A protein surface that mixes acidic and basic side chains with exposed backbone poses a chemical problem: a binder must replace the water around those groups while accommodating both kinds of charge. The target here, an XdhC family protein from Gammaproteobacteria, presents such a surface to an antibody Fv. All structures and changes in binding described here are predictions, with no measurement behind them.

Target: MNIFTEAAKLEEQNCPFAMAQIVDSRGSTPRHSAQMLVRADGSIVGTIGGGMVERKVIEESLQALQERKPRLFHGRMARNGADAVGSDCGGAMSVFISGHG

Starting Fv: VH: EVQLVQSGAEVKKPGESLKISCKGSGYTSTRYWIGWVRQMPGKGLEWMGIILPELDITRYSPSFQGQVTISADKSITTAYLQWSSLKASDTAMYYCARAELGKGLPFDYWGQGTLVTVSS VL: DIVMTQTPLSSPVTLGQPASISCRSSQSLLDSDGVSKLSWLQQRPGQPPRLLIYKASNRASGVPDRFSGSGAGTDFTLKISRVEAEDVGVYYCMQSLKETATFGGGTKVEIK

Here is the predicted structure of the unmutated complex.
Amino acid sequence: MNIFTEAAKLEEQNCPFAMAQIVDSRGSTPRHSAQMLVRADGSIVGTIGGGMVERKVIEESLQALQERKPRLFHGRMARNGADAVGSDCGGAMSVFISGHG
Amino acid sequence: EVQLVQSGAEVKKPGESLKISCKGSGYTSTRYWIGWVRQMPGKGLEWMGIILPELDITRYSPSFQGQVTISADKSITTAYLQWSSLKASDTAMYYCARAELGKGLPFDYWGQGTLVTVSS
Amino acid sequence: DIVMTQTPLSSPVTLGQPASISCRSSQSLLDSDGVSKLSWLQQRPGQPPRLLIYKASNRASGVPDRFSGSGAGTDFTLKISRVEAEDVGVYYCMQSLKETATFGGGTKVEIK
Repeated sequence: MNIFTEAAKLEEQNCPFAMAQIVDSRGSTPRHSAQMLVRADGSIVGTIGGGMVERKVIEESLQALQERKPRLFHGRMARNGADAVGSDCGGAMSVFISGHG
Repeated sequence: EVQLVQSGAEVKKPGESLKISCKGSGYTSTRYWIGWVRQMPGKGLEWMGIILPELDITRYSPSFQGQVTISADKSITTAYLQWSSLKASDTAMYYCARAELGKGLPFDYWGQGTLVTVSS
Repeated sequence: DIVMTQTPLSSPVTLGQPASISCRSSQSLLDSDGVSKLSWLQQRPGQPPRLLIYKASNRASGVPDRFSGSGAGTDFTLKISRVEAEDVGVYYCMQSLKETATFGGGTKVEIK
């Protein structure tokens, strides 16, 4: 499924959704440039690379829809550290999240 | 086993406030929306709204926006439906039901219902 | 909102005979994953609703195989291959494609 085709469909139907885009990545990550569309129920089109980072981005996207404000998510792919998200890849990424609808 | 246990039947007068509850057990509540559904006597089902208690996110049907308040206390796995001022037309059976996050919102488990009677 | 229209309103059926219930949506329920976000619920007399079918054709846990769902897009059918006495009740379709879900008006199945 093409993310932009789904986004256009949701726009035509006046259905809210969020777009998540990797805007910075360092080290080993599952993806260095990826997009994900998040629907109002938490379902997705595309991926940010799976795992705990994707789960957190889905949550941040739902919050962005609720608040009607963009969000910038920062995550690390290490099992150690207070701000780490669970991932089997070492690295870090920043994801820009914008709400639509 | 998954359970949604609702508070007991209510008999109220117009103008009174009311808060009914839906307590969940037997599942990982952080991954579920809780929805409220009205069934007026002899009528079909009406979707009122949903809440994702983990994130405190609420969504309402346009027909119910501003008419009721949906809330939750995630520390006790309980969702609430409340009215600030009941009307006789609020007489109905009210169900809660859960839907797994990201699964297209099918209601897979339902509470037993709470009958609300509002009579002048 | 997506309008869900069920037919018939009432379906009297002889025990052991099939029943067929239709649901039509005002818009396609087909999602980007190729799955129609349509559910069927059963409400027996005096009981809360119960999920029968989700994703148009998937039976929920504990639902007998005499219940089957079919259809995609805008037209959906629930079939009961051999109606039993316990199948009496009202059946609702529900769309959950949109943020605001909607129900069909219901179809009463009864034994004649």

Binder residues carry H: or L: for the heavy or light chain, numbered sequentially along each. Residues without a prefix belong to the target. Each variant is made from, and compared with, the reference, the best design so far.

## Variant 1: H:K103R

H:Lys103, in CDR-H3, only grazes Asp41. In the prediction, H:K103R appears to impair binding severely. No reliable pose emerges, so contacts cannot explain the loss; the broader guanidinium group may fit poorly.

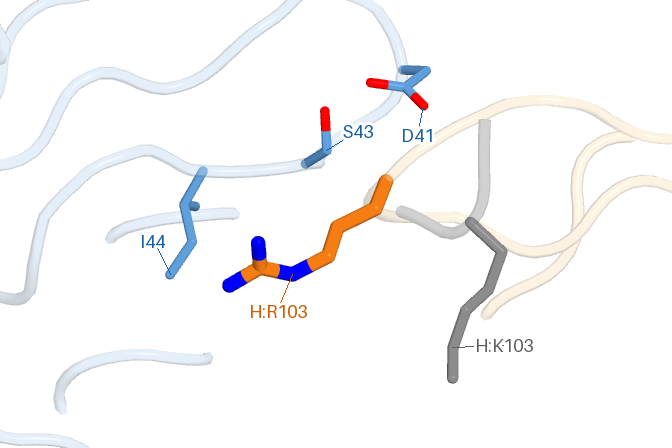
H:K103R laid onto the reference pose near Asp41, Ser43 and Ile44, with the old side chain gray, the new orange and target residues blue. The close-ups each come from a single predicted structure, whose polar contacts are dashed; the description keeps to bonds found in a majority of the models.

## Variant 2: H:L105F

H:Leu105, in CDR-H3, rests against Asp41. The computed binding call for H:L105F is essentially no change, and the reference stays. The ring keeps that contact, apparently adding little, while L:Lys98 loses its packing against Gln13.

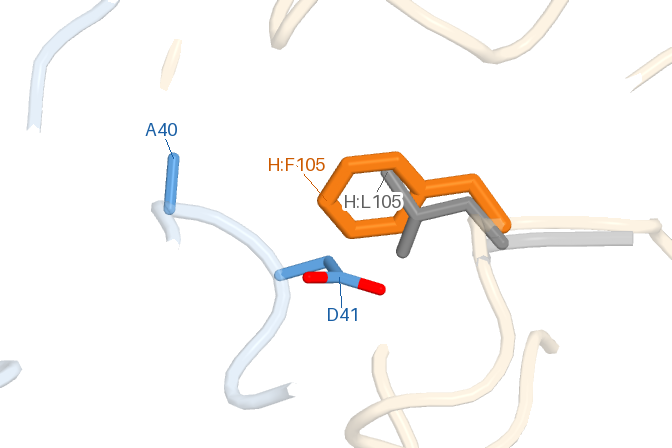
H:L105F beside Ala40 and Asp41.

## Variant 3: H:R31D

H:Arg31, in CDR-H1, lies near another positive charge, the helical Arg55. Compared with the reference, the binder carrying H:R31D shows a gain in predicted affinity and becomes the new reference. The aspartate forms a salt bridge with Arg55, which also gains a hydrogen bond to the H:Thr30 backbone. Turning repulsion into attraction is the likely reason.

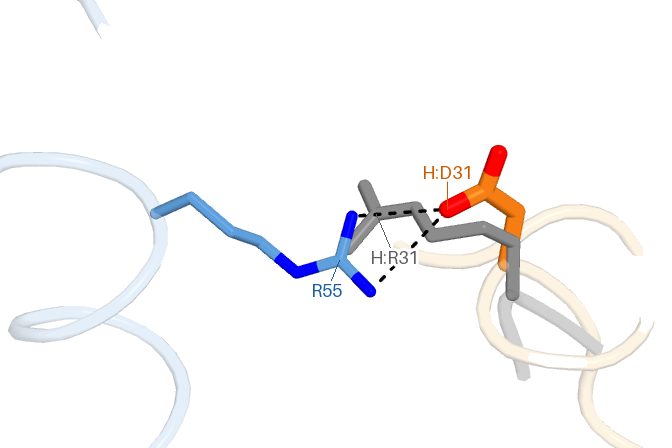
H:R31D beside Arg55.

## Variant 4: L:D31N

L:Asp31, in CDR-L1, sits close to the similarly charged Glu6. With L:D31N, modelled affinity is higher, and the replacement is kept. The asparagine only brushes Glu6, Lys9, Leu10 and Arg39, but new hydrogen bonds join the H:Lys103 backbone to Asp41 and the L:Leu30 backbone to Gln13. Removing charge while preserving size probably lets the loops settle.

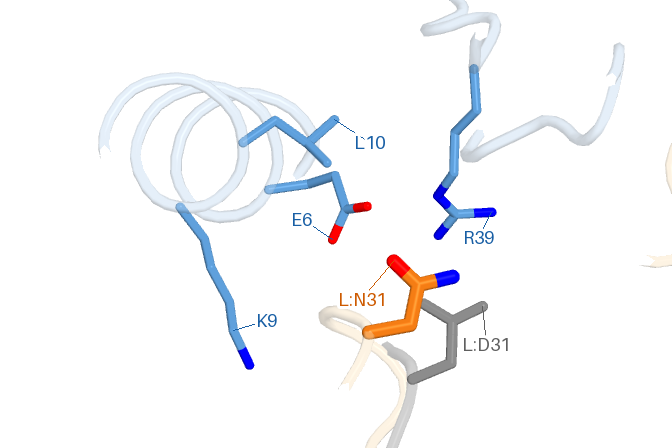
L:D31N among Glu6, Lys9, Leu10 and Arg39.

## Variant 5: L:E99L

L:Glu99, in CDR-L3, lies against Pro16. L:E99L is predicted to impair binding greatly. The complex cannot be placed with confidence, leaving the cause open. Contact with a nonpolar ring does not by itself call for a hydrophobic side chain.

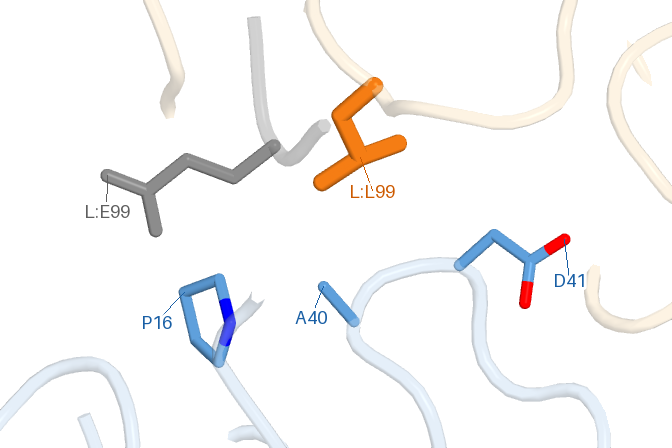
L:E99L near Pro16, Ala40 and Asp41.

## Variant 6: L:S32F

L:Ser32, in CDR-L1, hydrogen-bonds to Glu6 and nestles against Glu6 and Lys9. The predicted call for L:S32F is a large loss of binding. There is no dependable structure to inspect, but phenylalanine lacks the hydroxyl and may be too bulky beside this helix.

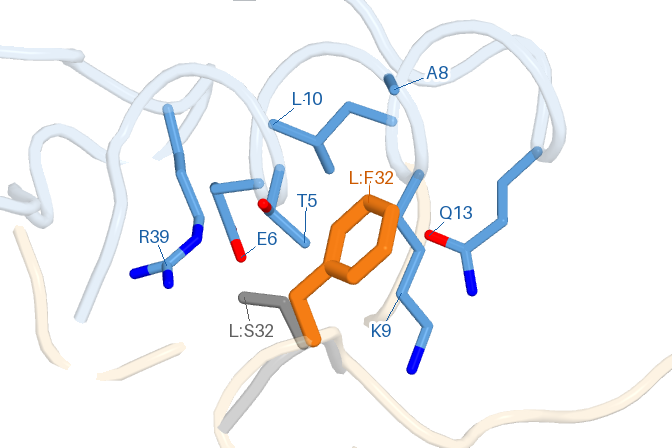
L:S32F laid onto the reference pose near Thr5, Glu6 and Lys9.

## Variant 7: L:K98V

L:Lys98, in CDR-L3, hydrogen-bonds to the Gln13 backbone and touches Cys15. Against the reference, L:K98V shows a large loss of computed affinity. Valine still meets Cys15 but cannot supply the hydrogen bond, and the backbone bonds from H:Lys103 and L:Leu30 also vanish. Lysine's reach and polar tip both seem to matter.

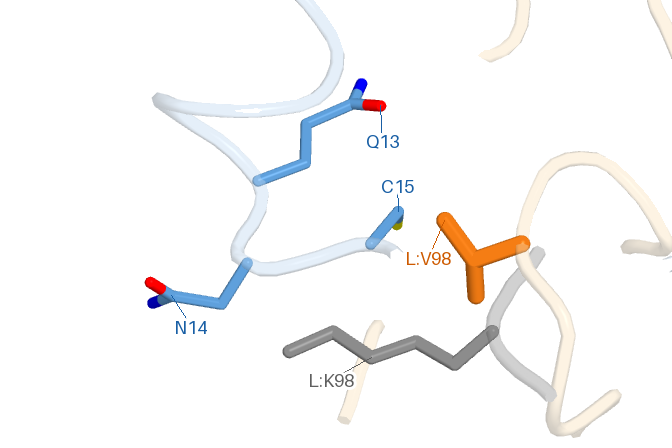
L:K98V beside Gln13, Asn14 and Cys15.

## Variant 8: H:G102N

H:Gly102, in CDR-H3, bonds backbone to backbone with Asp41. Expected affinity for H:G102N is far lower. No trustworthy pose results; such a close approach plausibly needs glycine's small size or unusual backbone freedom.

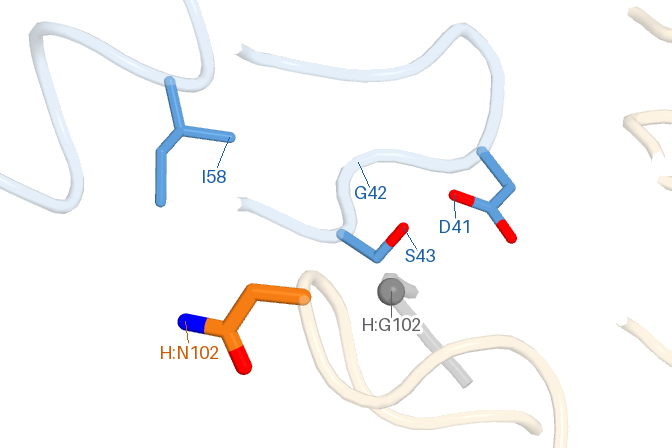
H:G102N near Asp41, Gly42, Ser43 and Ile58.

## Variant 9: H:D31Q

H:Asp31 holds the salt bridge to Arg55. In the model, H:D31Q appears to weaken binding sharply. Glutamine finds no lasting contact, and the backbone bonds from H:Thr30 and H:Lys103 disappear. Polarity alone seems a poor substitute for negative charge.

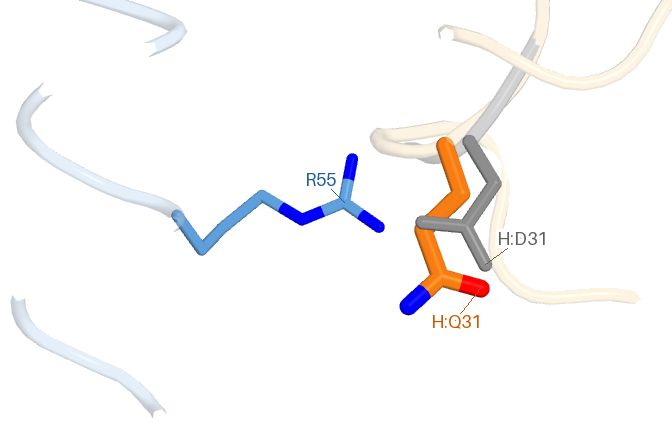
H:D31Q beside Arg55.

## Variant 10: H:L101A

H:Leu101, in CDR-H3, makes only glancing contact with Asp41, Gly42, Arg55 and Leu62. The computed binding call for H:L101A is a large loss. The pose becomes uncertain, which those faint contacts hardly explain. Leucine may fill space or support the loop's shape.

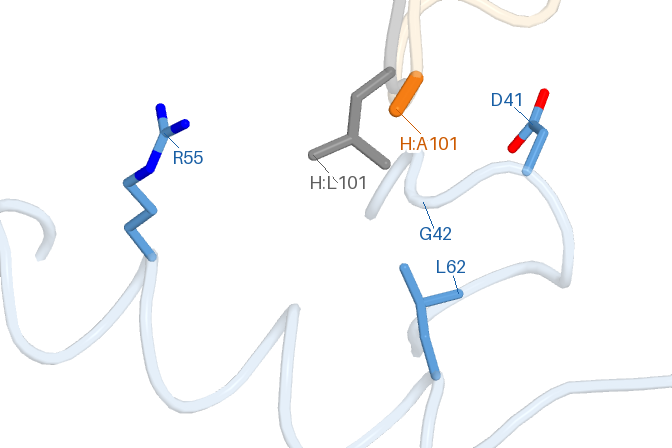
H:L101A among Asp41, Gly42, Arg55 and Leu62.

## Variant 11: L:L30N

L:Leu30, in CDR-L1, bonds to Gln13 through its backbone. Relative to the reference, L:L30N gains predicted affinity and is carried forward. The backbone bond persists, L:Ser32 now packs against Thr5, and L:Lys37 approaches the like-charged Arg39. Since asparagine adds no contact itself, the benefit may come from a small shift of the loop.

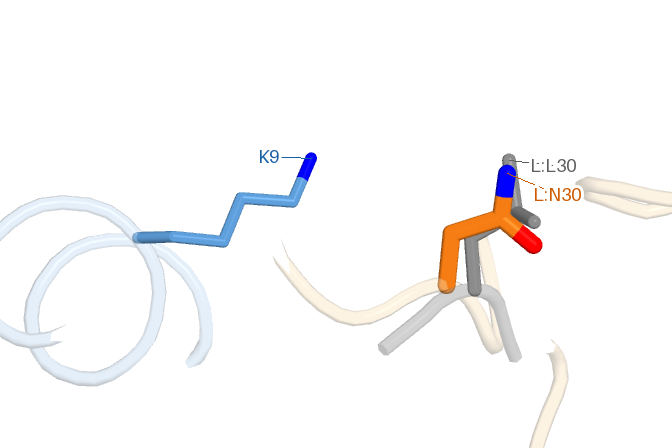
L:L30N beside Lys9.

## Variant 12: H:D31T

H:Asp31 still pairs with Arg55 in the new reference. For H:D31T, modelled affinity is far lower. Threonine makes no stable contact, and hydrogen bonds from H:Thr30, H:Trp33 and H:Lys103 are lost. Aspartate outperforms arginine, glutamine and threonine here, which points to charge as the deciding property.

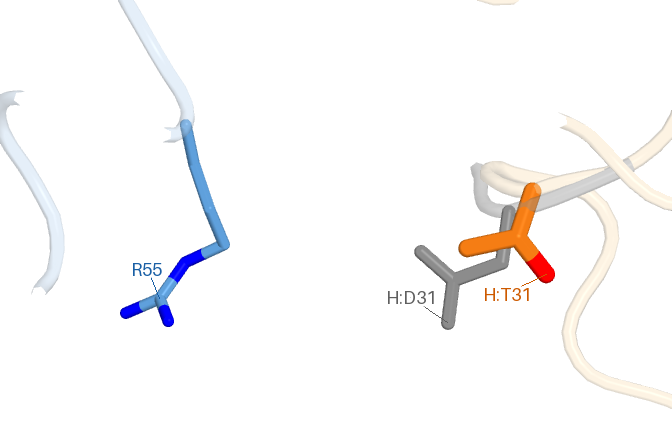
H:D31T beside Arg55.

## Variant 13: H:L105F

H:Leu105 still rests on Asp41, now in a binder with three replacements. Here H:L105F is predicted to impair binding. The ring again meets Asp41, but L:Ser32 loses contact with Thr5, perhaps because the added bulk shifts the binder. A replacement that is neutral in one background can be costly in another.

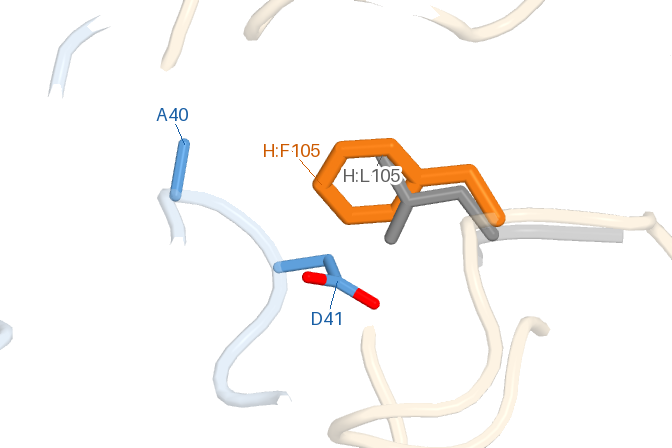
H:L105F near Ala40 and Asp41.

## Variant 14: H:L101P

H:Leu101 lightly touches Asp41, Gly42, Arg55 and Leu62. The modelled binding call for H:L101P is a large loss. No convincing pose is found. Proline restricts the backbone and, like alanine, removes leucine's bulk, again suggesting a structural role for this position.

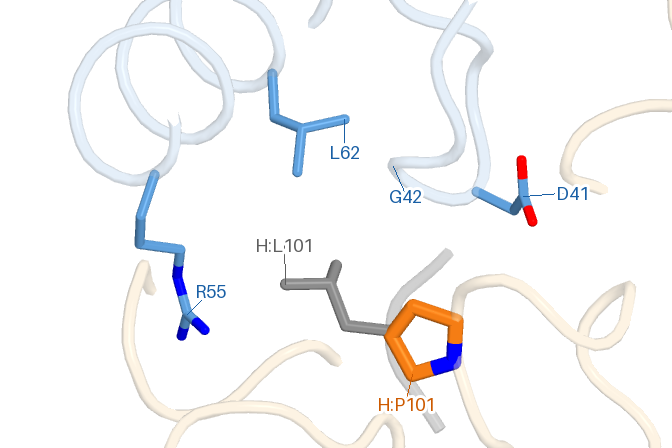
H:L101P laid onto the reference pose among Asp41, Gly42, Arg55 and Leu62.

## Variant 15: H:L55H

H:Leu55, in CDR-H2, packs against Glu59 and Leu62, and its backbone bonds to Gln63. Compared with the reference, H:L55H shows a steep loss of predicted affinity. Histidine touches and hydrogen-bonds to Glu59, and the H:Thr58 backbone gains a bond to Gln66. However, histidine gives up Leu62 and Gln63, and light-chain packing against Thr5 and Gln13 is lost. The new bonds probably cannot repay leucine's nonpolar fit.

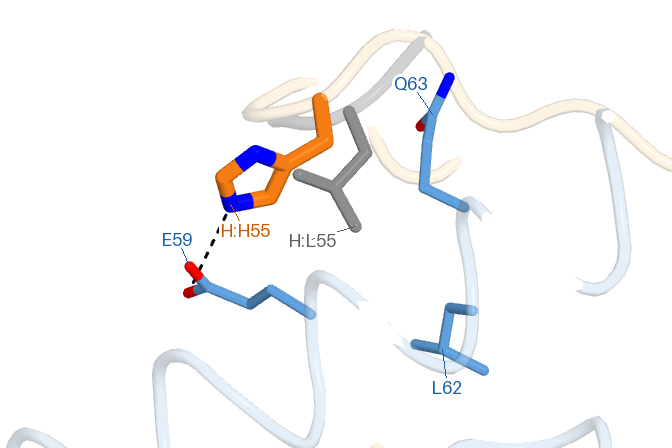
H:L55H beside Glu59, Leu62 and Gln63.

## Variant 16: H:T58S

H:Thr58, in CDR-H2, scarcely reaches Gln66. With H:T58S, computed affinity is similar, so the reference stays. Serine's backbone bonds to Gln66, perhaps merely replacing a bond to water.

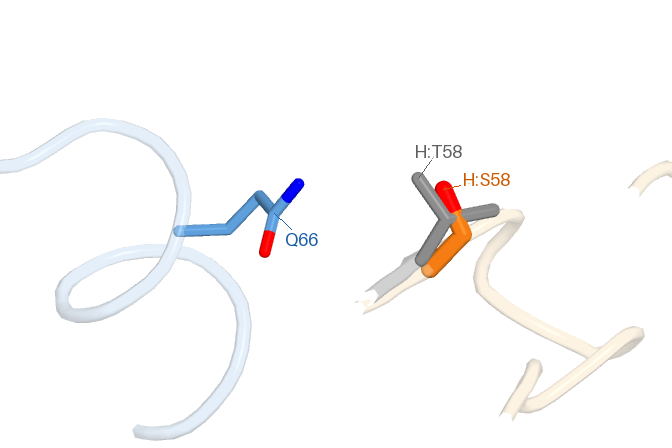
H:T58S beside Gln66.

## Variant 17: L:D33K

L:Asp33, in CDR-L1, leans on Met1. In the prediction, L:D33K appears to damage binding severely. Without a reliable pose the reason is uncertain, though a longer, positive side chain might be repelled by Arg39.

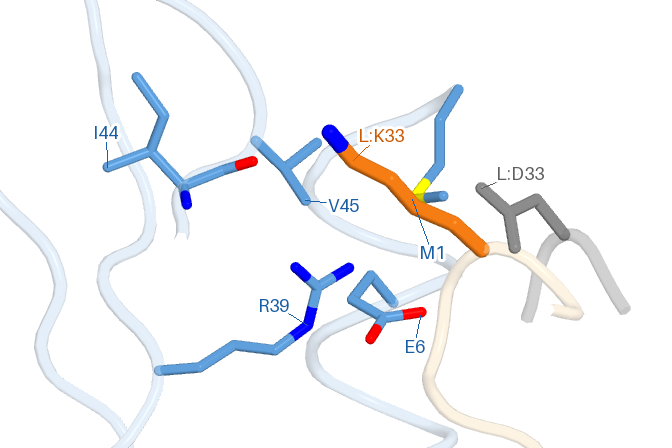
L:D33K laid onto the reference pose near Met1, Glu6 and Arg39.

## Variant 18: H:T30I

H:Thr30, in CDR-H1, bonds to Arg55 through its backbone. The predicted binding call for H:T30I is no appreciable change, and threonine stays. Isoleucine preserves the bond, which presumably depends little on the side chain.

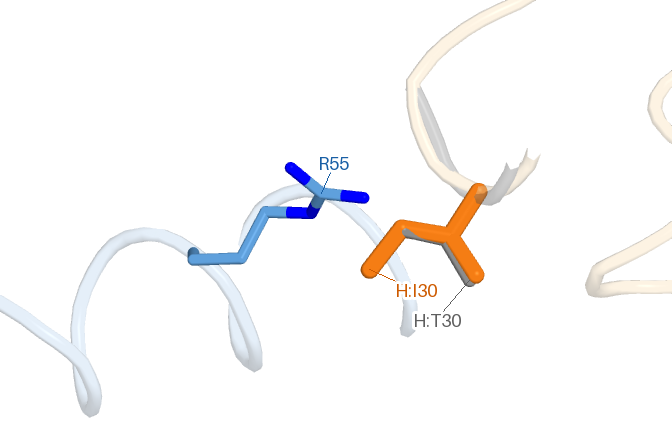
H:T30I beside Arg55.

## What the predictions favor

The best design is variant 11, carrying H:R31D/L:D31N/L:L30N. Its predicted binding is far better than that of the starting Fv, and its interface is modelled with confidence.

Final Fv: VH: EVQLVQSGAEVKKPGESLKISCKGSGYTSTDYWIGWVRQMPGKGLEWMGIILPELDITRYSPSFQGQVTISADKSITTAYLQWSSLKASDTAMYYCARAELGKGLPFDYWGQGTLVTVSS VL: DIVMTQTPLSSPVTLGQPASISCRSSQSLNNSDGVSKLSWLQQRPGQPPRLLIYKASNRASGVPDRFSGSGAGTDFTLKISRVEAEDVGVYYCMQSLKETATFGGGTKVEIK

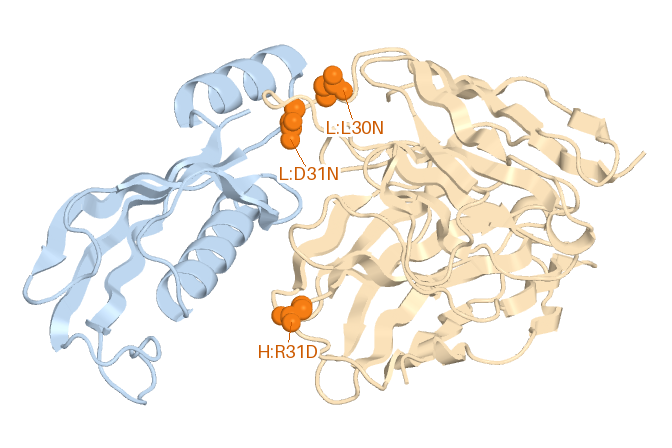
The final complex, with the target pale blue, the binder pale orange and the side chains of H:R31D/L:D31N/L:L30N as orange spheres.

The modelled interface centers on Asp41, held by backbone hydrogen bonds from H:Gly102, H:Lys103 and H:Gly104 and flanked by H:Trp33 and H:Leu105, while H:Arg59 bonds to neighboring Ala40. Here the predictions favor keeping glycine at H:102, lysine at H:103 and leucine at H:101 and H:105.

Along the helix from Arg55 to Gln66, they favor a negative charge at H:31 and nonpolar packing by H:Leu55, alongside H:Ile57. In the light chain, they favor neutral, polar asparagines at L:30 and L:31, a small hydrogen-bonding residue at L:32, and a lysine at L:98 that reaches the Gln13 backbone.

They disfavor like charges facing Arg55 or Glu6, added bulk at close contacts, lysine in place of L:Asp33 and leucine in place of L:Glu99. They also warn against treating residues with faint contacts, such as H:Leu101, as free to change.